# Reading an Interface: A Minibinder Against Phage Regulatory Protein CII

The starting design is a 69-residue minibinder that lays its beta sheet across a mostly helical patch of its target, phage regulatory protein CII from Sphingomonas. All structures and effects on binding described here are computed, not measured.

Target sequence, possibly one domain of the protein: MKPERLALKRAFADTIKGVGGLEAAAEFCRVGKSVLGDAQNPNCPDRWPPLDVIADLEPLARDRDGWPHVTRALCREMGGSFVPHPAGVAAGGDLMLRAGELVKEASDVVTSLARALADKKFDTKERREVRAEINQLVELAVGMAALVDASGEQN

Starting design: SNDGVRAEVRADGAEPQEVKPFPEDDFIMVAVKVGDEAVPARIERDAPEPVAITRDRRGNLYRVTVYEN

Co-folded model of the target and the binder:
Amino acid sequence: MKPERLALKRAFADTIKGVGGLEAAAEFCRVGKSVLGDAQNPNCPDRWPPLDVIADLEPLARDRDGWPHVTRALCREMGGSFVPHPAGVAAGGDLMLRAGELVKEASDVVTSLARALADKKFDTKERREVRAEINQLVELAVGMAALVDASGEQN
Amino acid sequence: SNDGVRAEVRADGAEPQEVKPFPEDDFIMVAVKVGDEAVPARIERDAPEPVAITRDRRGNLYRVTVYEN
């Protein structure tokens, strides 16, 4: 089995664990425990979960670290990354407010990078901090893009 | 496996009814059956209260309580 296919098997197994195991997962989709068991089993290379079953189960595993597991694995295989839309009150908010937040977060990225590179070591802690600021910027940009897309729809 | 775990579900104004729990290492999952819908209720094992509130598609609330040995 190719490494990327093995990664998909592991991602689906992580989804099953996040739902509560095979028996729990079978309660929330149209296929039974045996089908799900084969689908997550790396020793069953020809057995895979139906796409609709993945769609039913993945939201239910949201509290497991690394969620959404299958979605992230597929994005990675496509050379991309999953970026969640920002949750909460601002999701339907003012584009001007979003623009201000974006500028502030871009400044935070620059500041954290400048500080990290000033000592010429760029250690693991500094890399993690800079990455966290970058992740926040990306999430803000994705949320702003969603608002722009929604503004093109008639109310 | 239930492994000494028991669960009850209560709709607003109704008597509690027993439901099958699905215990995992860190949490217990319960499927609340409402017609053809399975509504998830997740209870963290180390939570201060062994209770979850969940809602069906119509907005009706269900209180799920878990009992462990």

In the middle of the interface, binder residues M29, A31, A38 and P40 gather around target F28. Binder F22 rests against target E23, A24 and E27, while binder F27 covers target G18, V19 and G20. Around the edge, binder K20, K33 and R42 form salt bridges with target E23, E27 and D63, respectively.

## Round 1

Q: What happens with F22->L, in the binder's second strand?

A: Predicted binding is greatly reduced. Phenylalanine lies against target E23, A24 and E27, whereas leucine leaves the binder without a reliable placement. A broad, flat ring probably covers this helix surface better than a smaller, branched side chain.

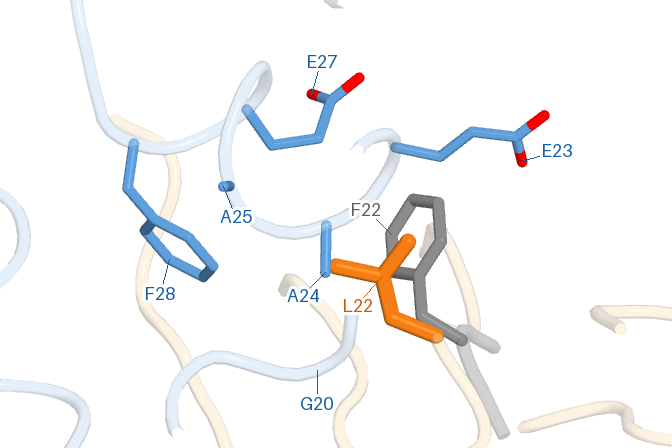
F22->L overlaid on the earlier pose, with the old side chain gray, the new one orange, and target residues including E23, A24 and E27 blue. These views use one predicted model apiece and draw its polar contacts as dashes; the text goes by what most predictions agree on, which may be fewer bonds.

## Round 2

Q: How does K33->Y, in the third strand, fare?

A: Predicted affinity is lower. The salt bridge to target E27 gives way to a hydrogen bond and packing with the same residue, and binder A31 loses touch with it. A positive charge seems the better partner for this carboxylate.

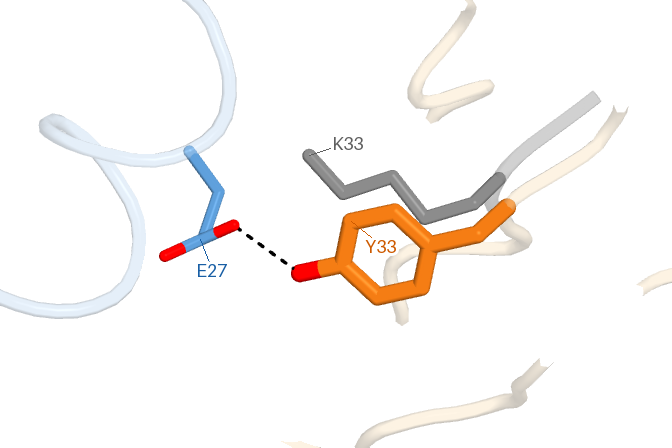
K33->Y beside target E27.

## Round 3

Q: What does the loop charge reversal E24->K do?

A: The calculation strongly disfavors it. Glutamate touches target G20 and hydrogen-bonds to the backbone of target G21; with lysine, no dependable arrangement emerges. Repulsion from nearby target K17 is one possible cause.

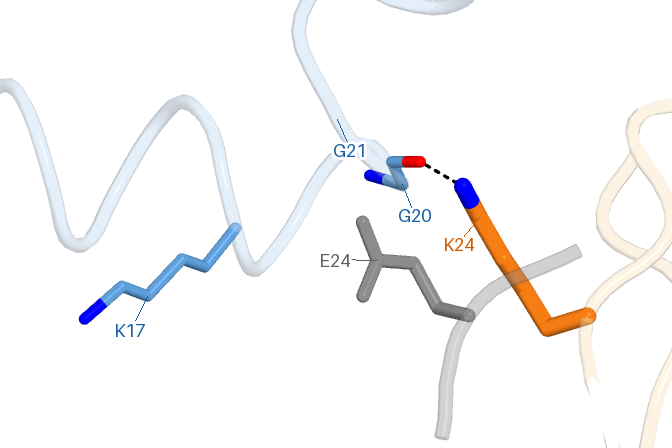
E24->K near target K17, G20 and G21.

## Round 4

Q: What follows from M29->Q, in the third strand?

A: Computed binding goes down sharply. Methionine nestles against target V19, A24 and F28, and the glutamine variant cannot be placed with confidence. The two side chains have similar reach, which suggests that a polar amide is unwelcome in this greasy patch.

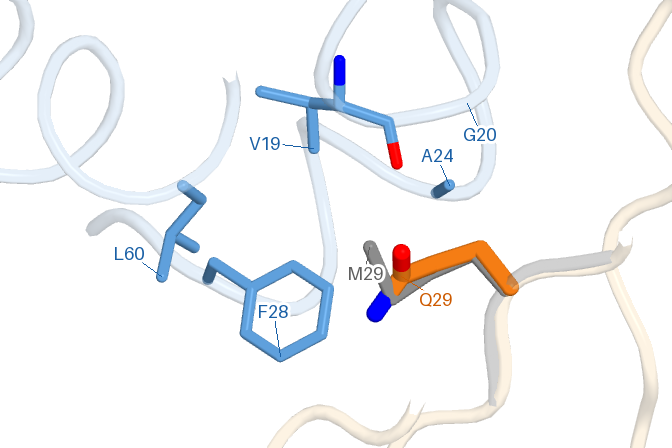
M29->Q overlaid on the earlier pose, near target V19, A24 and F28.

## Round 5

Q: Back in the loop, what about E24->Q?

A: Predicted binding is improved, making this the best design so far. Glutamine still touches target G20, but the backbone hydrogen bond moves from target G21 to G20. An amide keeps glutamate's shape and can donate hydrogen bonds as well as accept them, which may suit this exposed backbone. Q24 is carried forward.

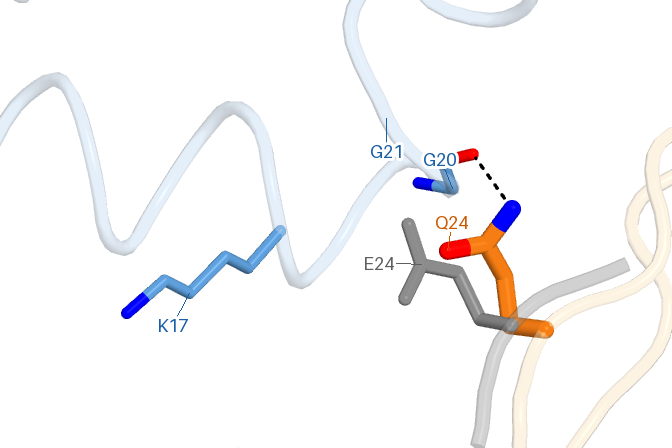
E24->Q near target K17, G20 and G21.

## Round 6

Q: How does F27->Y + R42->Q, spanning the third and fourth strands, compare?

A: The pair is much less likely to bind, by the model. Binder position 27 leaves target V19 and G20, instead hydrogen-bonding to the target's G18 backbone and touching its R62. Binder position 42 trades its salt bridge to target D63 and hydrogen bond to target G18 for a hydrogen bond to the target's L60 backbone. A new salt bridge from binder D26 to target R64 apparently cannot compensate. Neither substitution can be blamed alone.

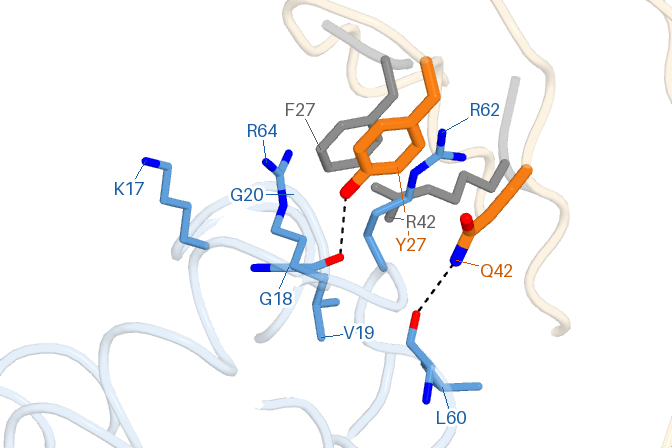
F27->Y + R42->Q among target residues including G18, V19, G20, L60 and R62.

## Round 7

Q: What comes of K20->M + Q24->L, in the second strand and the following loop?

A: Predicted affinity is far lower. Methionine cannot reproduce lysine's salt bridge, which in the best design so far goes to target E27, and leucine's side chain cannot hydrogen-bond to target G20. Either loss might explain why the model finds no convincing fit.

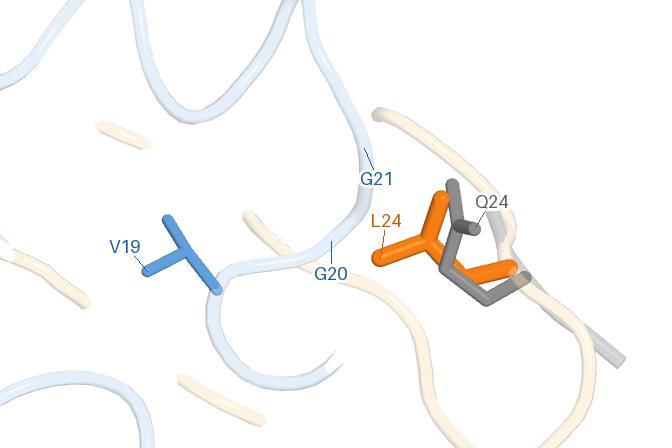
Q24->L overlaid on the earlier pose, near target V19, G20 and G21.

## Round 8

Q: What is the effect of E44->D, in the fourth strand?

A: Predicted binding is essentially unchanged, so E44 stays. Glutamate sits near the like-charged target D63, while the shorter aspartate makes no lasting contact. Among other shifts, binder K20 switches from target E27 to E23, and binder M29 regains target A24. Easing the apparent repulsion brings no clear benefit.

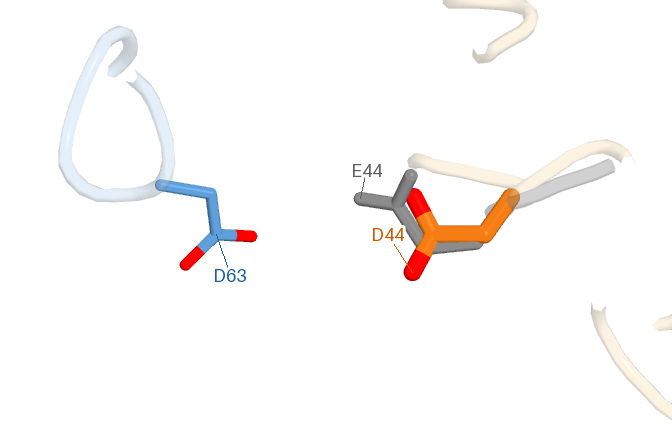
E44->D near target D63.

## Round 9

Q: How does the third strand respond to M29->V?

A: Computed binding goes down. Valine keeps methionine's contact with target F28 but misses target V19, and binder F27 loses that partner too. Being hydrophobic seems insufficient here without the length to span the patch.

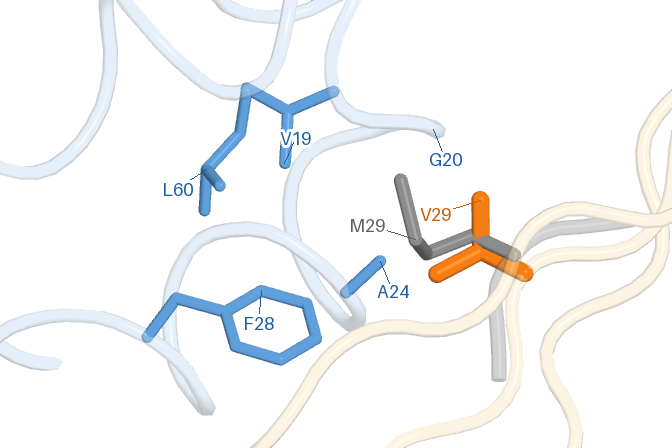
M29->V with target residues including V19, A24 and F28.

## Round 10

Q: What does the loop substitution D46->A bring?

A: Predicted affinity stays about level, and the substitution is not kept. Neither side chain makes a steady contact with the target. Binder K20 and M29 shift as in round 8, suggesting that these alternative contacts are roughly interchangeable.

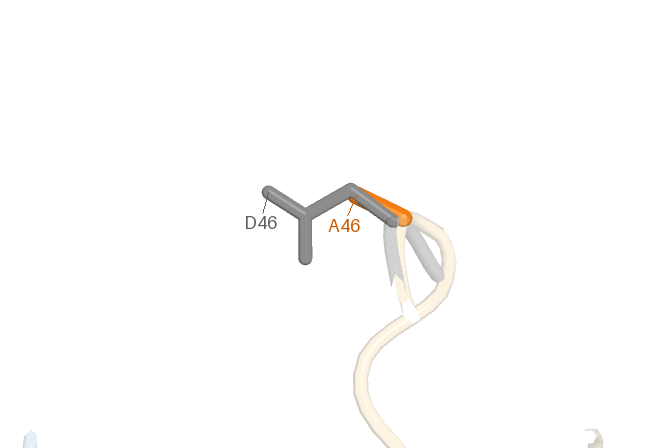
D46->A, with no target residue close enough to be drawn.

## Round 11

Q: What happens with A31->E + P40->L, on the third and fourth strands?

A: This pair is heavily disfavored by the calculation. Alanine fits against target E27 and F28, and proline against target F28 and L60; the variant has no trustworthy placement. Glutamate would put one acid beside another, while leucine changes both bulk and backbone flexibility, so either could be responsible.

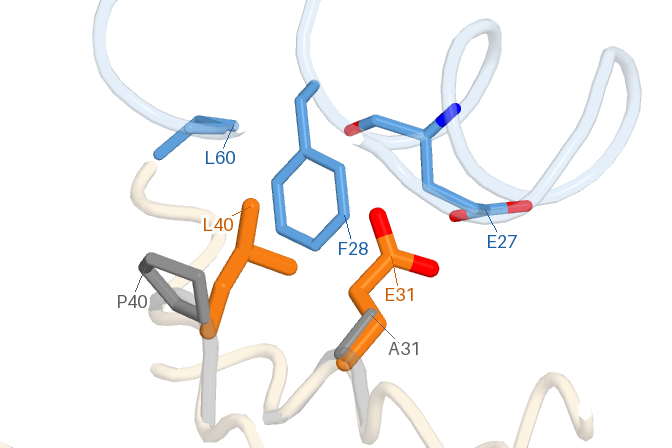
A31->E + P40->L overlaid on the earlier pose, near target E27, F28 and L60.

## Round 12

Q: On the same strands, how does F27->W + P40->I fare?

A: Predicted binding is reduced by a wide margin. The original residues cover target V19 and G20, and target F28 and L60, respectively. Both replacements are larger and might crowd the interface, but the modelled complex is too uncertain to show which matters.

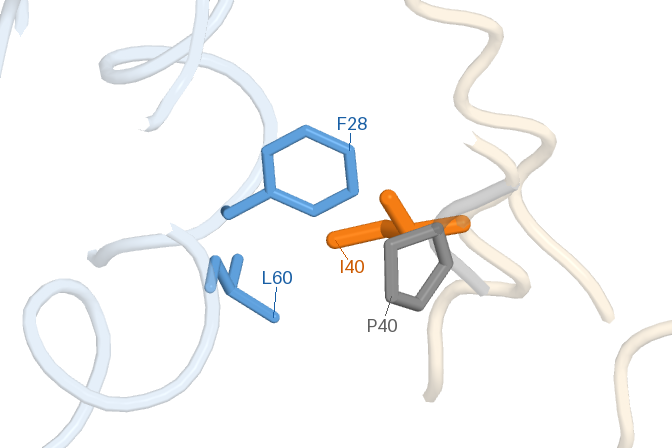
P40->I overlaid on the earlier pose, near target F28 and L60.

## Round 13

Q: What does K20->D, a charge reversal in the second strand, do?

A: By the model, the variant is less likely to bind. The salt bridge and packing with target E27 disappear, and aspartate finds no stable partner. A short acid is probably a poor match for a surface bearing target E23 and E27.

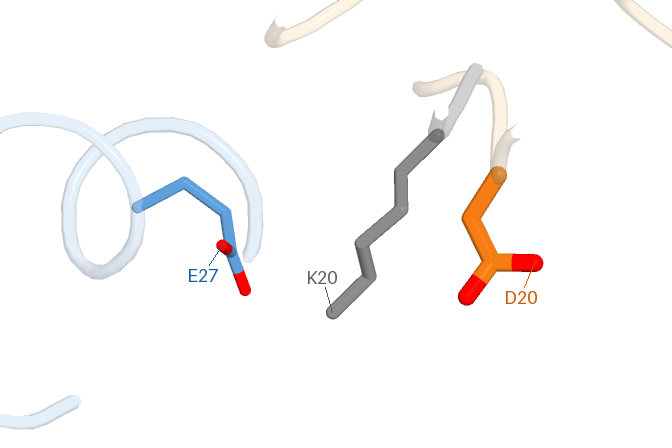
K20->D near target E27.

## Round 14

Q: What results from F27->W + V39->F, on the third and fourth strands?

A: Computed binding holds about steady, and neither substitution is kept. Tryptophan retains target V19 and G20 and adds target G18, while binder R42 loses its hydrogen bond to that glycine. Binder position 39 only grazes target F28 either way. Since tryptophan is tolerated here, P40->I becomes the likelier culprit in round 12, though it is never tested alone.

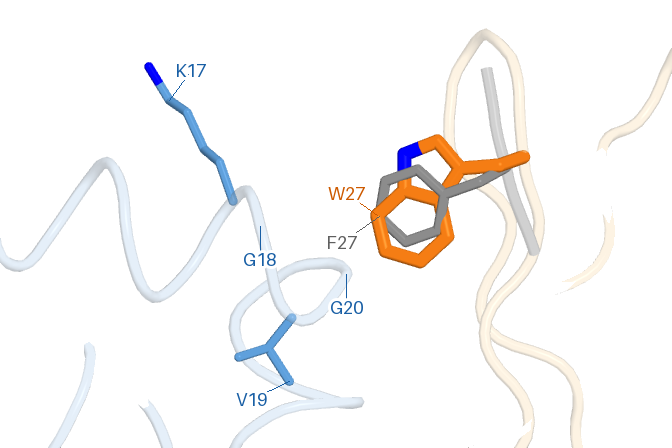
F27->W beside target K17, G18, V19 and G20.

## Round 15

Q: How does M29->V + R42->P, again on those strands, turn out?

A: Predicted affinity is much lower. Methionine normally spans target V19 and F28, and arginine holds target G18 and D63, but the variant does not settle convincingly on the target. Valine alone costs less in round 9, so proline probably adds damage by removing the charge and disturbing the strand.

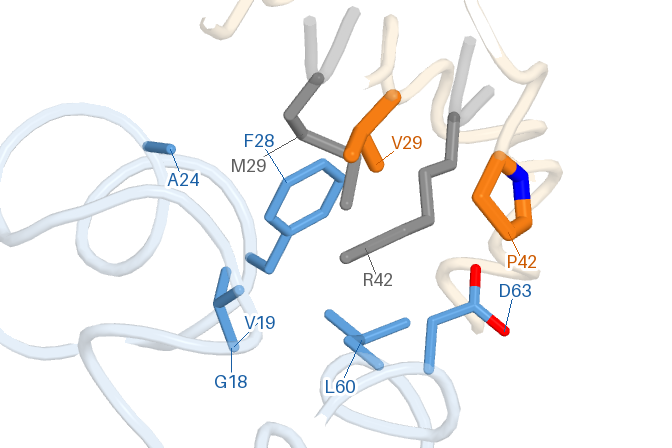
M29->V + R42->P near target residues including G18, V19, F28 and D63.

## Round 16

Q: What about P21->V + R42->K, on the second and fourth strands?

A: The calculation favors this pair, and both substitutions enter the best design so far. Lysine keeps arginine's salt bridge and packing with target D63 and its hydrogen bond to the target's G18 backbone, and adds another to the target's L60 backbone. Its compact charged tip may fit well between these groups. Binder position 21 has no lasting target contact before or after, although valine generally suits a strand better than proline. The gain could come from either substitution or both.

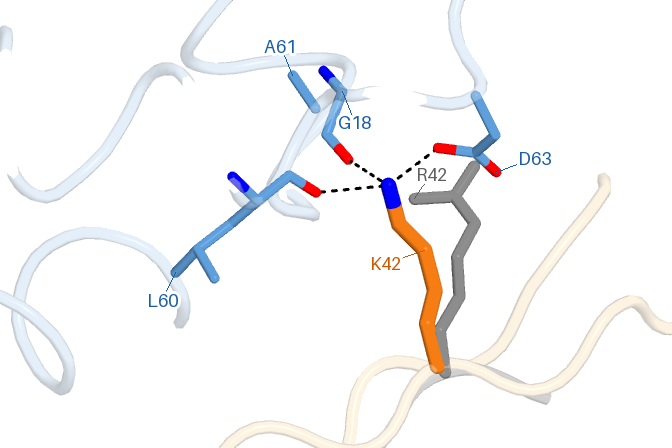
R42->K among target G18, L60, A61 and D63.

## Round 17

Q: What follows from V30->Y, in the third strand?

A: Computed binding goes down steeply. Valine only brushes target F28, and the tyrosine variant cannot be positioned reliably, so the contacts do not explain the result. Side chains alternate faces along a strand, so this one probably points into the binder, where a large ring could upset the fold.

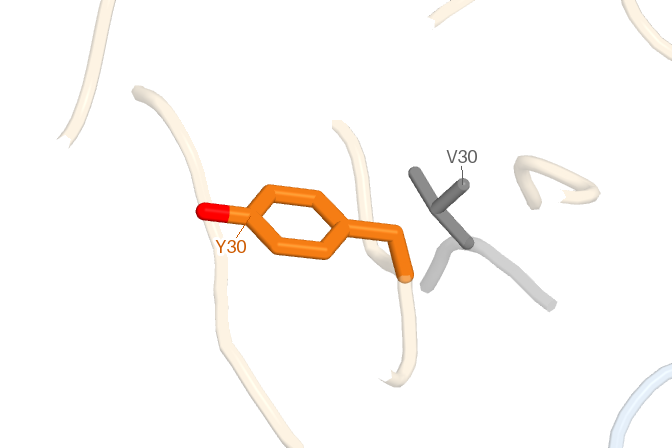
V30->Y, with no target residue near enough to be drawn.

## Round 18

Q: How does M29->F + V39->M, on the third and fourth strands, compare?

A: The model rates it far less likely to bind. Phenylalanine keeps target V19 and gains target G20 but loses target F28, which binder position 39 still only skims. Binder F27 also loses target V19, and binder K42 gives up its hydrogen bond to target L60 and its packing against target D63. The rigid ring may displace its neighbors, though its effect is not isolated.

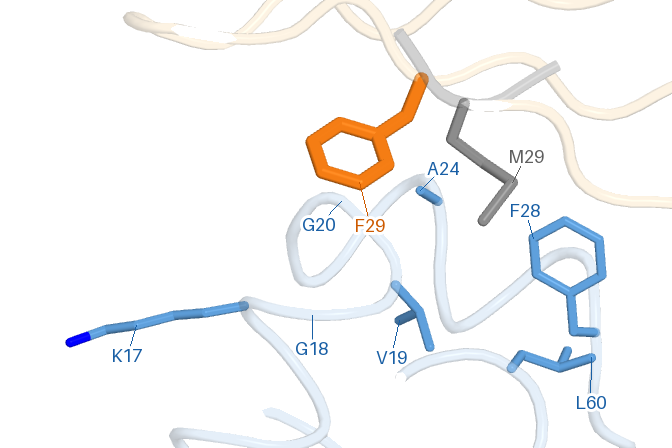
M29->F with target residues including V19, G20, F28 and L60.

## The final design and what the target wants

The best design overall comes from round 16 and carries P21->V + E24->Q + R42->K. Its predicted binding is greatly improved over the start, and its interface is modelled with confidence.

Final design: SNDGVRAEVRADGAEPQEVKVFPQDDFIMVAVKVGDEAVPAKIERDAPEPVAITRDRRGNLYRVTVYEN

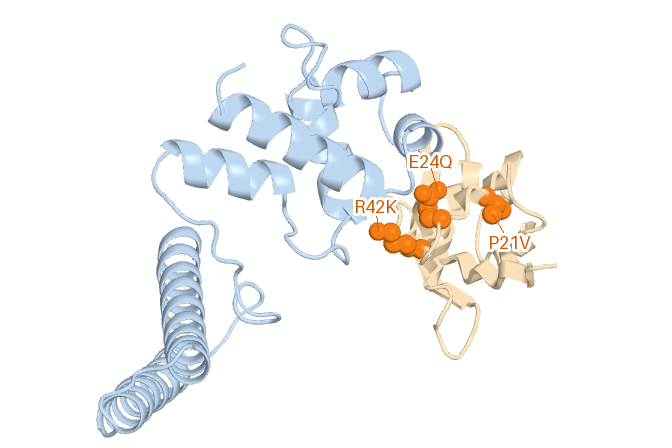
The whole final complex, with the target pale blue, the binder pale orange, and the side chains that differ from the start as orange spheres.

The predictions favor a closely fitted hydrophobic center. Binder M29 spans target V19 and F28, and the shorter or polar replacements tried both lower predicted affinity. Binder position 22 prefers phenylalanine to leucine against target E23, A24 and E27. Binder position 27 covers target G18 to G20 with phenylalanine, and tryptophan appears tolerable. The compact binder residues A31 and P40 seem worth keeping beside target F28, though that evidence comes from paired substitutions.

At the rim, the predictions favor positive charges facing the target's acids: binder K20 and K33 near target E23 and E27, and binder K42, introduced together with V21, at target D63. At binder position 24, a neutral amide against the target's G20 backbone does better than either charge tried.

The calculations argue against removing those positive charges, putting lysine at binder position 24, or placing a bulky ring at binder position 30. The substitutions tried at binder positions 44 and 46 make little predicted difference.